Client: The target is a bacterial two-component system response regulatory protein, with this sequence: MKILFIEDHPLKQAQINKFVVENFSDCQIESKNSYISGLKELIKNHSNYDVLLLDISMPNYDISSEDSGGDWMPLAGKNILKEMYLRDIPTKAIVVTMHGSFDDGTKITELDSELKKEFSDNYIGYVFYSQLNEDWKDKICQLLKTFEK

The starting nanobody, numbered sequentially along its chain, is: QVQLVESGGGLVQAGGSLRLSCAASGRTSSLYAMGWFRQAQGKEREFVATIDLYDGSTYYTNSVKGRFTISRDDATNTVYLQMNSLKPEDTAIYYCAALVAKITGGWDNQEYYAYWGQGTQVTVSS

The predicted pose of the binder on its target:
């Protein structure tokens, strides 16, 4: 199973990656840390991946010691799904979020309903991630099992 | 589960050499890269070097370039840090760490590393 993970939060990314490789044999993960780097990877190489793990909010560009990452994009994950739809990219997507609501006031339950309606060919569902509990572990395993070979 | 065990630390005179080893055990097929961080007393933990286990690419912090060499032995799942021309400023606890995913940058950001060893002390005397 080959996974693309578009996520800017280093600790969240590392914890989820650790859990996934420990629970799915023969799993390979590539992580991208911004909207632009994630979108470029999808456009170029989407056929290399079985499933996309996708955060909703992220910076426009990668953050480094020399770059602030540009504008914060509170709905970057929705924009990635929109670009996938417009480009006929068939990759299945699971949203992994730390937030029940976003900077524009949208709630995750409203966003989930919208994504299921507008991007039904790509969007599978979401996982609510928290460092305070382990509920996300069962949910991510449930959603990823359909891609286990 | 992966376990990382460091060895080869000790006391050495300035200008001397040491070789650190990090042996990985468990589900080592999940590892993408292995590397070294160090923490001097009273300082934050800092990046030293990392090696990509697939293509062999190496990355170093500037203060160790030309003096330290990271290498691997695929047969034993072991990564080495050859430390030459040691200085008192190299005195620290050296930690082995591992990545489980390919990342595009941030090799020097400890928060991306999923597994950590317990550390080995290196002391460089003047």
């Amino acid at each position: 199973m080959k996974i693309l993970f578009i996520e800017d939060h280093p600790l969240k990314q590392a914890q989820i990656n650790k859990f996934v490789v420990e629970n799915f044999s023969d799993c390979q993960i590539e992580s991208k840390n911004s909207y632009i780097s994630g979108l470029k990877e999808l456009i170029k190489n989407h056929s290399n991946y079985d499933v996309l793990l996708l955060d909703i909010s992220m910076p426009n560009y990668d953050i480094s010691s020399e770059d602030s990452g540009g504008d914060w994009m509170p709905l970057a994950g929705k924009n990635i799904l929109k670009e996938m739809y417009l480009r006929d990219i068939p990759t299945k997507a699971i949203v992994v979020t730390m937030h029940g609501s976003f900077d524009d006031g949208t709630k995750i339950t409203e966003l989930d309903s919208e994504l299921k309606k507008e991007f039904s060919d790509n969007y599978i569902g979401y996982v609510f991630y928290s460092q305070l509990n382990e509920d996300w572990k069962d949910k991510i395993c449930q959603l990823l099992k359909t891609f286990e070979k | 589960q992966v376990q990382l065990v460091e060895s080869g630390g000790g006391l050495v005179q300035a200008g001397g050499s040491l070789r650190l080893s990090c042996a990985a055990s468990g589900r080592t097929s999940s590892l993408y890269a292995m590397g070294w961080f160090r923490q001097a007393q009273g300082k934050e933990r800092e990046f030293v070097a990392t090696i990509d286990l697939y293509d062999g690419s190496t990355y170093y912090t500037n203060s160790v370039k030309g003096r330290f060499t990271i290498s691997r032995d695929d047969a034993t799942n072991t990564v080495y840090l050859q430390m030459n021309s040691l200085k008192p400023e190299d005195t620290a606890i050296y930690y082995c760490a591992a990545l489980v995913a390919k990342i595009t940058g941030g090799w020097d950001n400890q928060e991306y590393y999923a597994y950590w060893g317990q550390g080995t002390q290196v002391t460089v005397s003047s």

Consultant: All structures and outcomes here are model predictions, not experimental results.

Client: The first step is Ser30Trp, in the binder's CDR1. What happens?

Consultant: Ser30 rests against the target's Val21. With tryptophan, predicted affinity falls sharply. No reliable binding pose emerges, perhaps because the large ring cannot fit where serine sits.

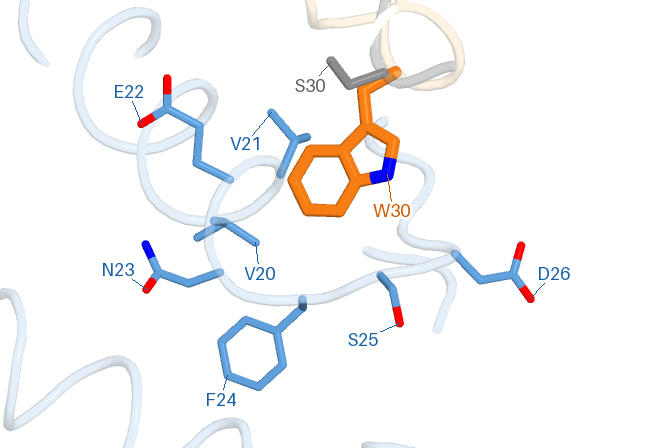
Ser30Trp overlaid on the earlier pose near target Val21, with the old side chain gray, the new one orange and target residues blue. Only one of the repeated predictions is pictured each time, with dashes for its possible hydrogen bonds; the text goes by what most predictions agree on, which may be fewer bonds.

Client: What about Tyr115Trp, in CDR3?

Consultant: Tyr115 lies against the target's Lys18 and Glu22 and hydrogen-bonds to Glu22. Predicted affinity falls steeply, and the model cannot place the binder with confidence. Tryptophan is aromatic too, but its different shape and missing hydroxyl probably disrupt that arrangement.

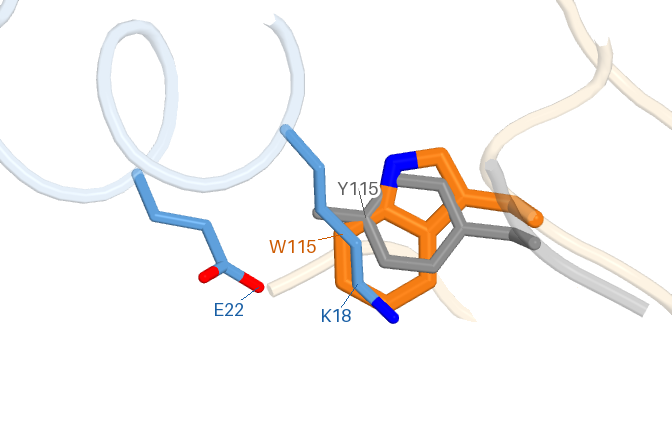
Tyr115Trp beside target Lys18 and Glu22.

Client: And Arg27Lys, Lys102Tyr and Tyr115Leu together?

Consultant: Arg27 hydrogen-bonds to the backbone of target Glu22, the residue Tyr115 also holds. Lys102 pairs its backbone with target Ile29 and Ser31 and touches Glu30. The result is a large fall in predicted affinity, with no dependable pose. Three contact points change at once, so blame cannot be assigned.

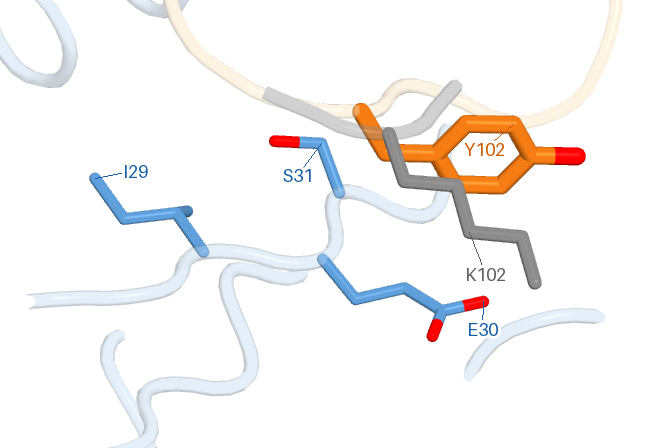
Lys102Tyr overlaid on the earlier pose beside target Ile29, Glu30 and Ser31.

Client: How does Tyr115Gly fare?

Consultant: This removes the ring and hydroxyl that meet the target's Lys18 and Glu22. Predicted affinity falls a long way, and the pose becomes uncertain. Since both a larger side chain and none at all fare badly, tyrosine's particular fit seems to matter.

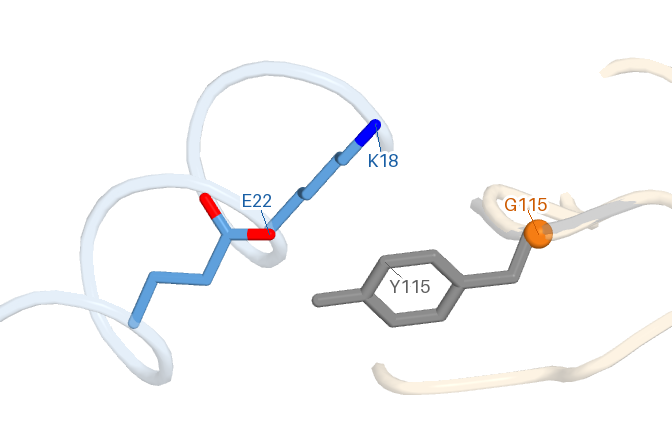
Tyr115Gly overlaid on the earlier pose beside target Lys18 and Glu22.

Client: Next is Lys102Thr with Ile103Gln.

Consultant: Lys102 runs along the target strand from Ile29 to Ser31, while Ile103 only grazes target Gln13 and Ser31. Predicted affinity falls heavily, leaving no trustworthy pose. Threonine could keep the backbone bonds, so losing a positive charge near Glu30 may matter, though Gln103 could also be responsible.

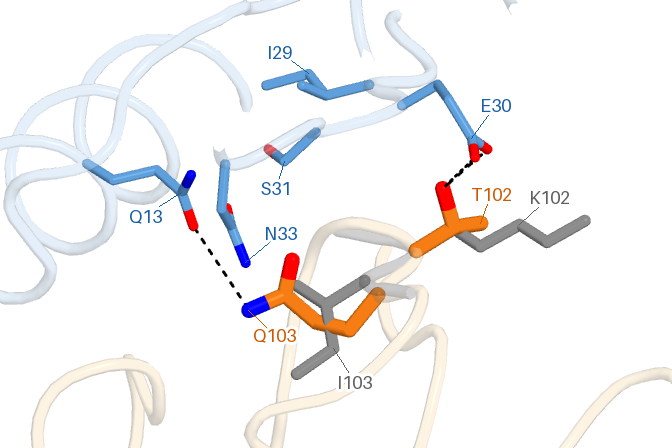
Lys102Thr and Ile103Gln near target Gln13, Ile29, Glu30 and Ser31.

Client: What do Met34Ile, Thr104Asp and Trp107Leu do?

Consultant: Thr104 hydrogen-bonds to the target's Lys32; the other two have no lasting target contact. Predicted affinity rises, and this design becomes the incumbent with all three substitutions. Asp104 packs against Lys32, forms a salt bridge with it and gains a backbone hydrogen bond to target Asn33, though it sits near the like-charged Asp62. Ile34 and Leu107 stay off the target. The salt bridge is a plausible cause, but it is not isolated.

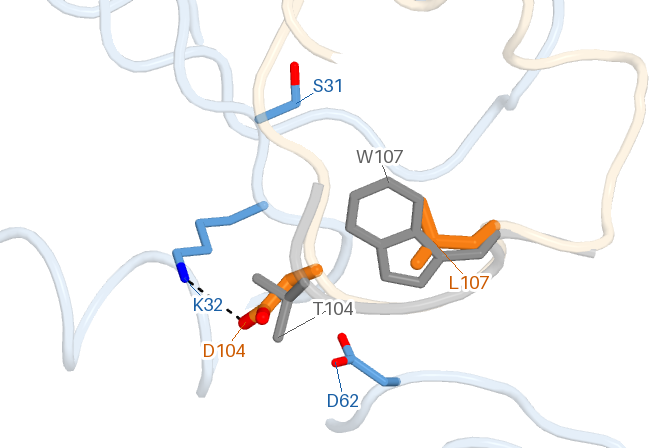
Thr104Asp and Trp107Leu with target Ser31, Lys32 and Asp62.

Client: From that incumbent, what about Ala101Phe?

Consultant: Ala101 is tucked against the target's Asn17 and Ile29. Phenylalanine brings a steep fall in predicted affinity and no settled pose. The space between the target's helix and strand is probably too tight for a ring.

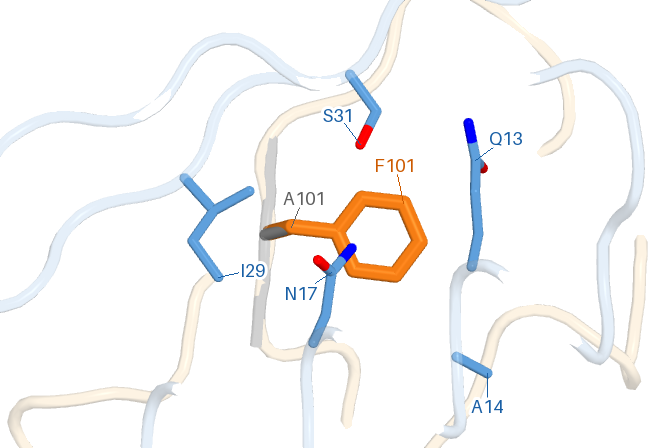
Ala101Phe near target Asn17 and Ile29.

Client: And Tyr112Leu?

Consultant: Tyr112 covers the target's Pro10 and Gln13 and hydrogen-bonds to Asn33. Predicted affinity falls. Leucine keeps only the Pro10 contact, and Asp104 also loses its backbone bond to Asn33. The shorter, branched side chain seems to span less of this surface.

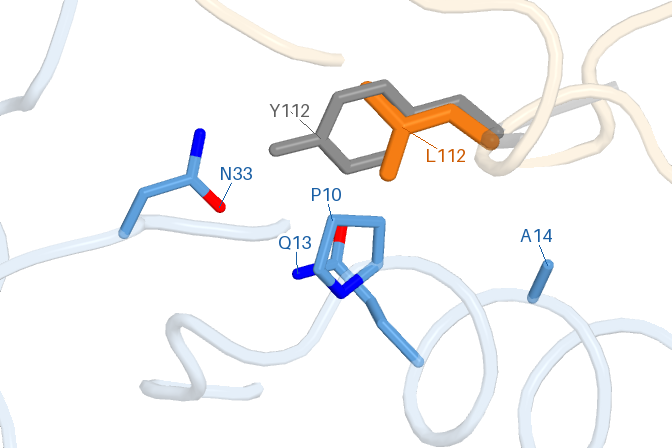
Tyr112Leu with target Pro10, Gln13, Ala14 and Asn33.

Client: What does Gly105Thr do?

Consultant: Gly105 only brushes the target's Asn33. With threonine, predicted affinity rises, so Thr105 joins the incumbent. It makes a backbone hydrogen bond to Asn33 and both packs against and hydrogen-bonds to target Asp62. Tyr112 now leans on Asn33 too, while Asp104 gives up its Lys32 packing and its Asn33 bond. A small hydroxyl-bearing side chain likely suits the acidic loop well enough to outweigh those losses.

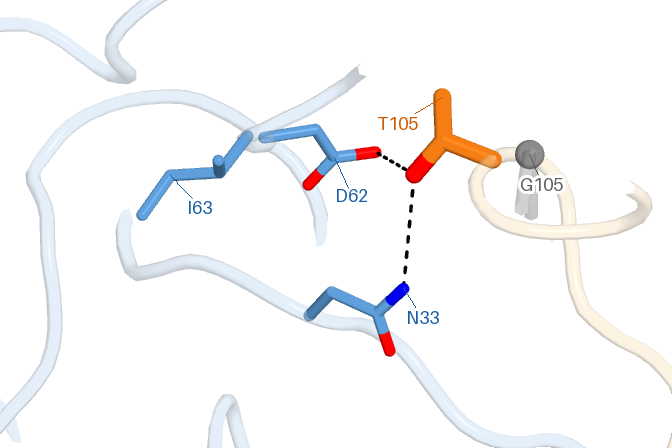
Gly105Thr with target Asn33, Asp62 and Ile63.

Client: How about Glu111Met with Ala114Asp?

Consultant: Glu111 sits against the target's Pro10 and Leu11, and Ala114 against Lys18. Predicted affinity falls substantially. Met111 only skims Pro10, Leu11 and Ala14, while Asp114 touches Lys18 without forming a salt bridge. The binder's Ser30 also loses target Val21. Looser packing may explain this, but the two substitutions cannot be separated.

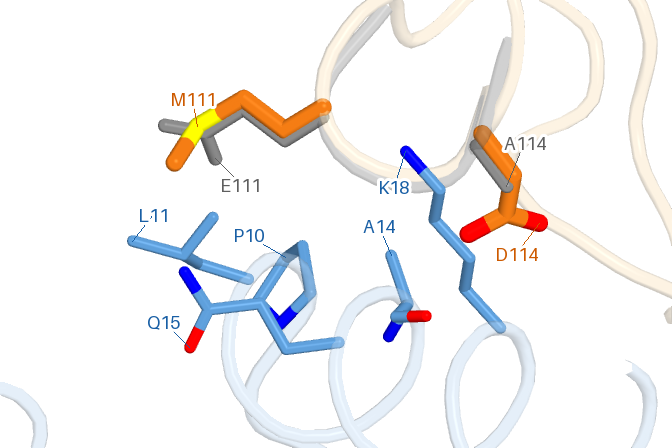
Glu111Met and Ala114Asp with target Pro10, Leu11, Ala14 and Lys18.

Client: And Ala101Asp with Tyr112Phe?

Consultant: In the incumbent, Ala101 touches target Ile29, while Tyr112 contacts Pro10, Gln13 and Asn33, hydrogen-bonding to the last. Here predicted affinity falls sharply and no convincing pose remains. Pressing a charge against hydrophobic Ile29 is likely costly, although this step alone cannot exclude the lost hydroxyl.

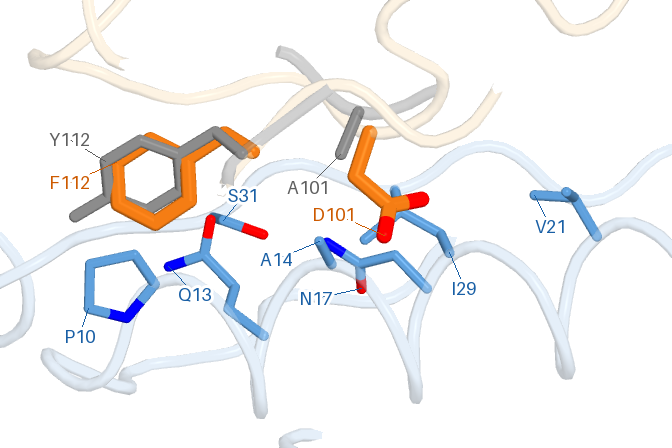
Ala101Asp and Tyr112Phe overlaid on the earlier pose near target Pro10, Gln13 and Ile29.

Client: What happens with Tyr115His?

Consultant: Tyr115 still rests on the target's Lys18 and hydrogen-bonds to Glu22. The fall in predicted affinity is large. Histidine keeps the Lys18 contact but loses the bond, presumably because it is too short. Together with the tryptophan and glycine results, this suggests the site needs a ring with a well-placed hydroxyl.

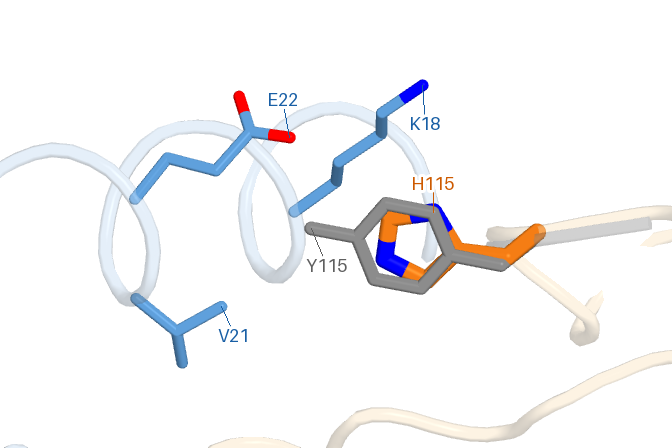
Tyr115His with target Lys18, Val21 and Glu22.

Client: What about Tyr112Phe paired with Ala114Val?

Consultant: Tyr112 spans the target's Pro10, Gln13 and Asn33, and Ala114 touches Lys18. Predicted affinity rises, and the incumbent takes both substitutions. Phe112 lets go of Asn33 but keeps Pro10 and Gln13, while Val114 reaches target Ala14 as well as Lys18. Fuller nonpolar packing on the helix may help, though neither substitution earns the credit alone. The hydroxyl at 112 appears dispensable, which points to Asp101 as the earlier problem.

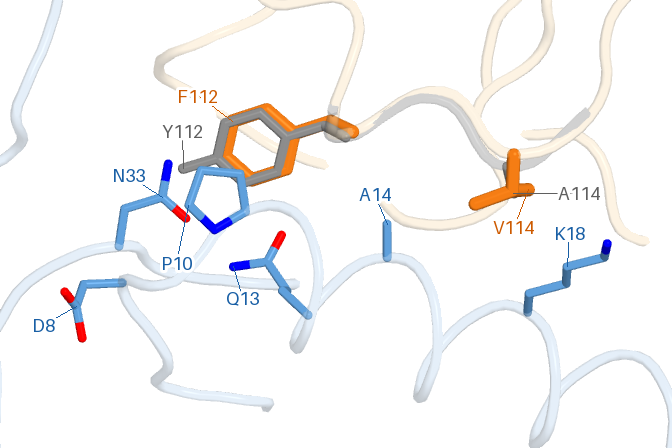
Tyr112Phe and Ala114Val with target Pro10, Gln13, Ala14, Lys18 and Asn33.

Client: And Asp108Leu with Val114Glu?

Consultant: Asp108 has only a glancing contact with target Ser65, and Val114 lies on Ala14 and Lys18. Predicted affinity falls greatly, with no credible pose. As with Asp114, an acid near Lys18 brings no evident benefit, perhaps because this spot prefers nonpolar packing. Both acids come with a second substitution, however, so that reading is tentative.

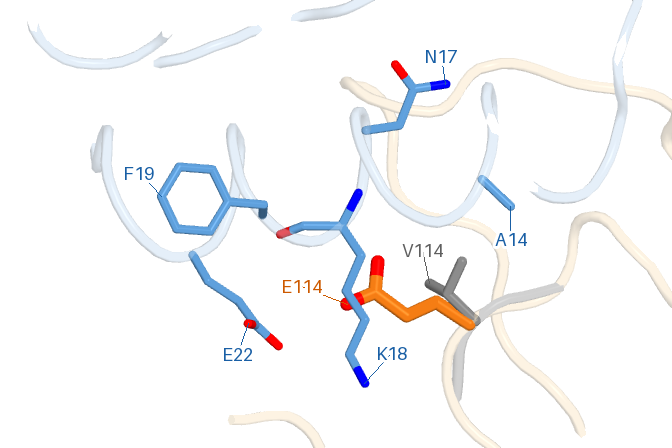
Val114Glu overlaid on the earlier pose near target Ala14 and Lys18.

Client: How do Glu111Phe and Phe112Met fare?

Consultant: Glu111 contacts the target's Pro10 and Leu11, and Phe112 contacts Pro10 and Gln13. Predicted affinity falls. Met112 keeps both partners and Thr105 gains a hydrogen bond to target Asn33, but Phe111 makes only faint contact with Pro10, Leu11 and Ala14. Like Met111, it apparently settles less well than glutamate, though losing the ring at 112 may also contribute.

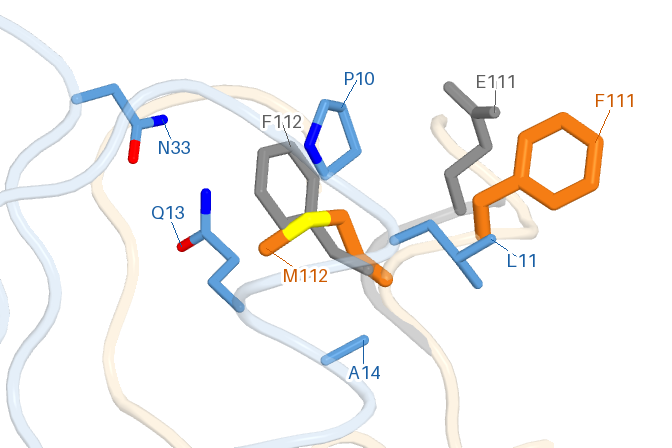
Glu111Phe and Phe112Met with target Pro10, Leu11, Gln13 and Ala14.

Client: Which design is best overall?

Consultant: The incumbent carrying Met34Ile, Thr104Asp, Gly105Thr, Trp107Leu, Tyr112Phe and Ala114Val. Its predicted affinity is far above the starting design's, and its interface is modelled with confidence. Its sequence is: QVQLVESGGGLVQAGGSLRLSCAASGRTSSLYAIGWFRQAQGKEREFVATIDLYDGSTYYTNSVKGRFTISRDDATNTVYLQMNSLKPEDTAIYYCAALVAKIDTGLDNQEFYVYWGQGTQVTVSS

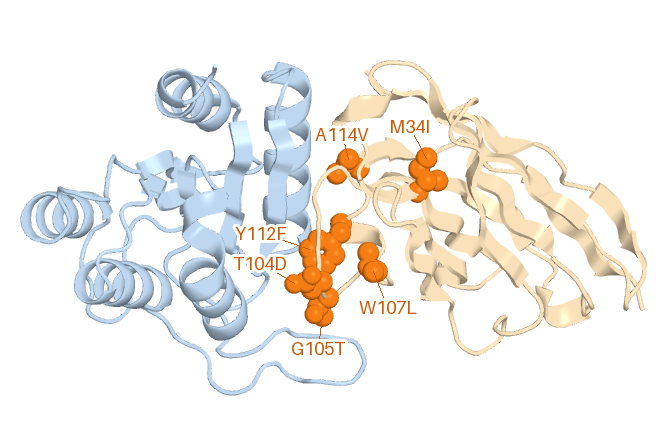
The final complex, with the target pale blue, the binder pale orange and side chains that differ from the start shown as orange spheres.

Client: So what does this target want from a binder?

Consultant: The predictions favor an interface carried mainly by CDR3. Along the target's strand, they favor a small Ala101 against Asn17 and Ile29, and Lys102 pairing backbones with Ile29 and Ser31 while salt-bridging Glu30. Acidic Asp104 meets Lys32, despite Glu30 nearby, and Thr105 offers hydrogen bonds to Asn33 and Asp62.

Along the target's helix, they favor Glu111 on Pro10 and Leu11, an aromatic ring at 112 over Pro10 and Gln13, compact nonpolar Val114 on Ala14 and Lys18, and tyrosine at 115 to reach Glu22. The binder's Val100 and small Ser30 cover Val21, while Arg27 holds the backbone of Val21 and Glu22.

They disfavor bulky rings at binder positions 30 and 101, and every tested replacement of Tyr115. Less certainly, since these changes come in combinations, they argue against acids at 101 or 114, large hydrophobic residues at 111 and replacing Lys102.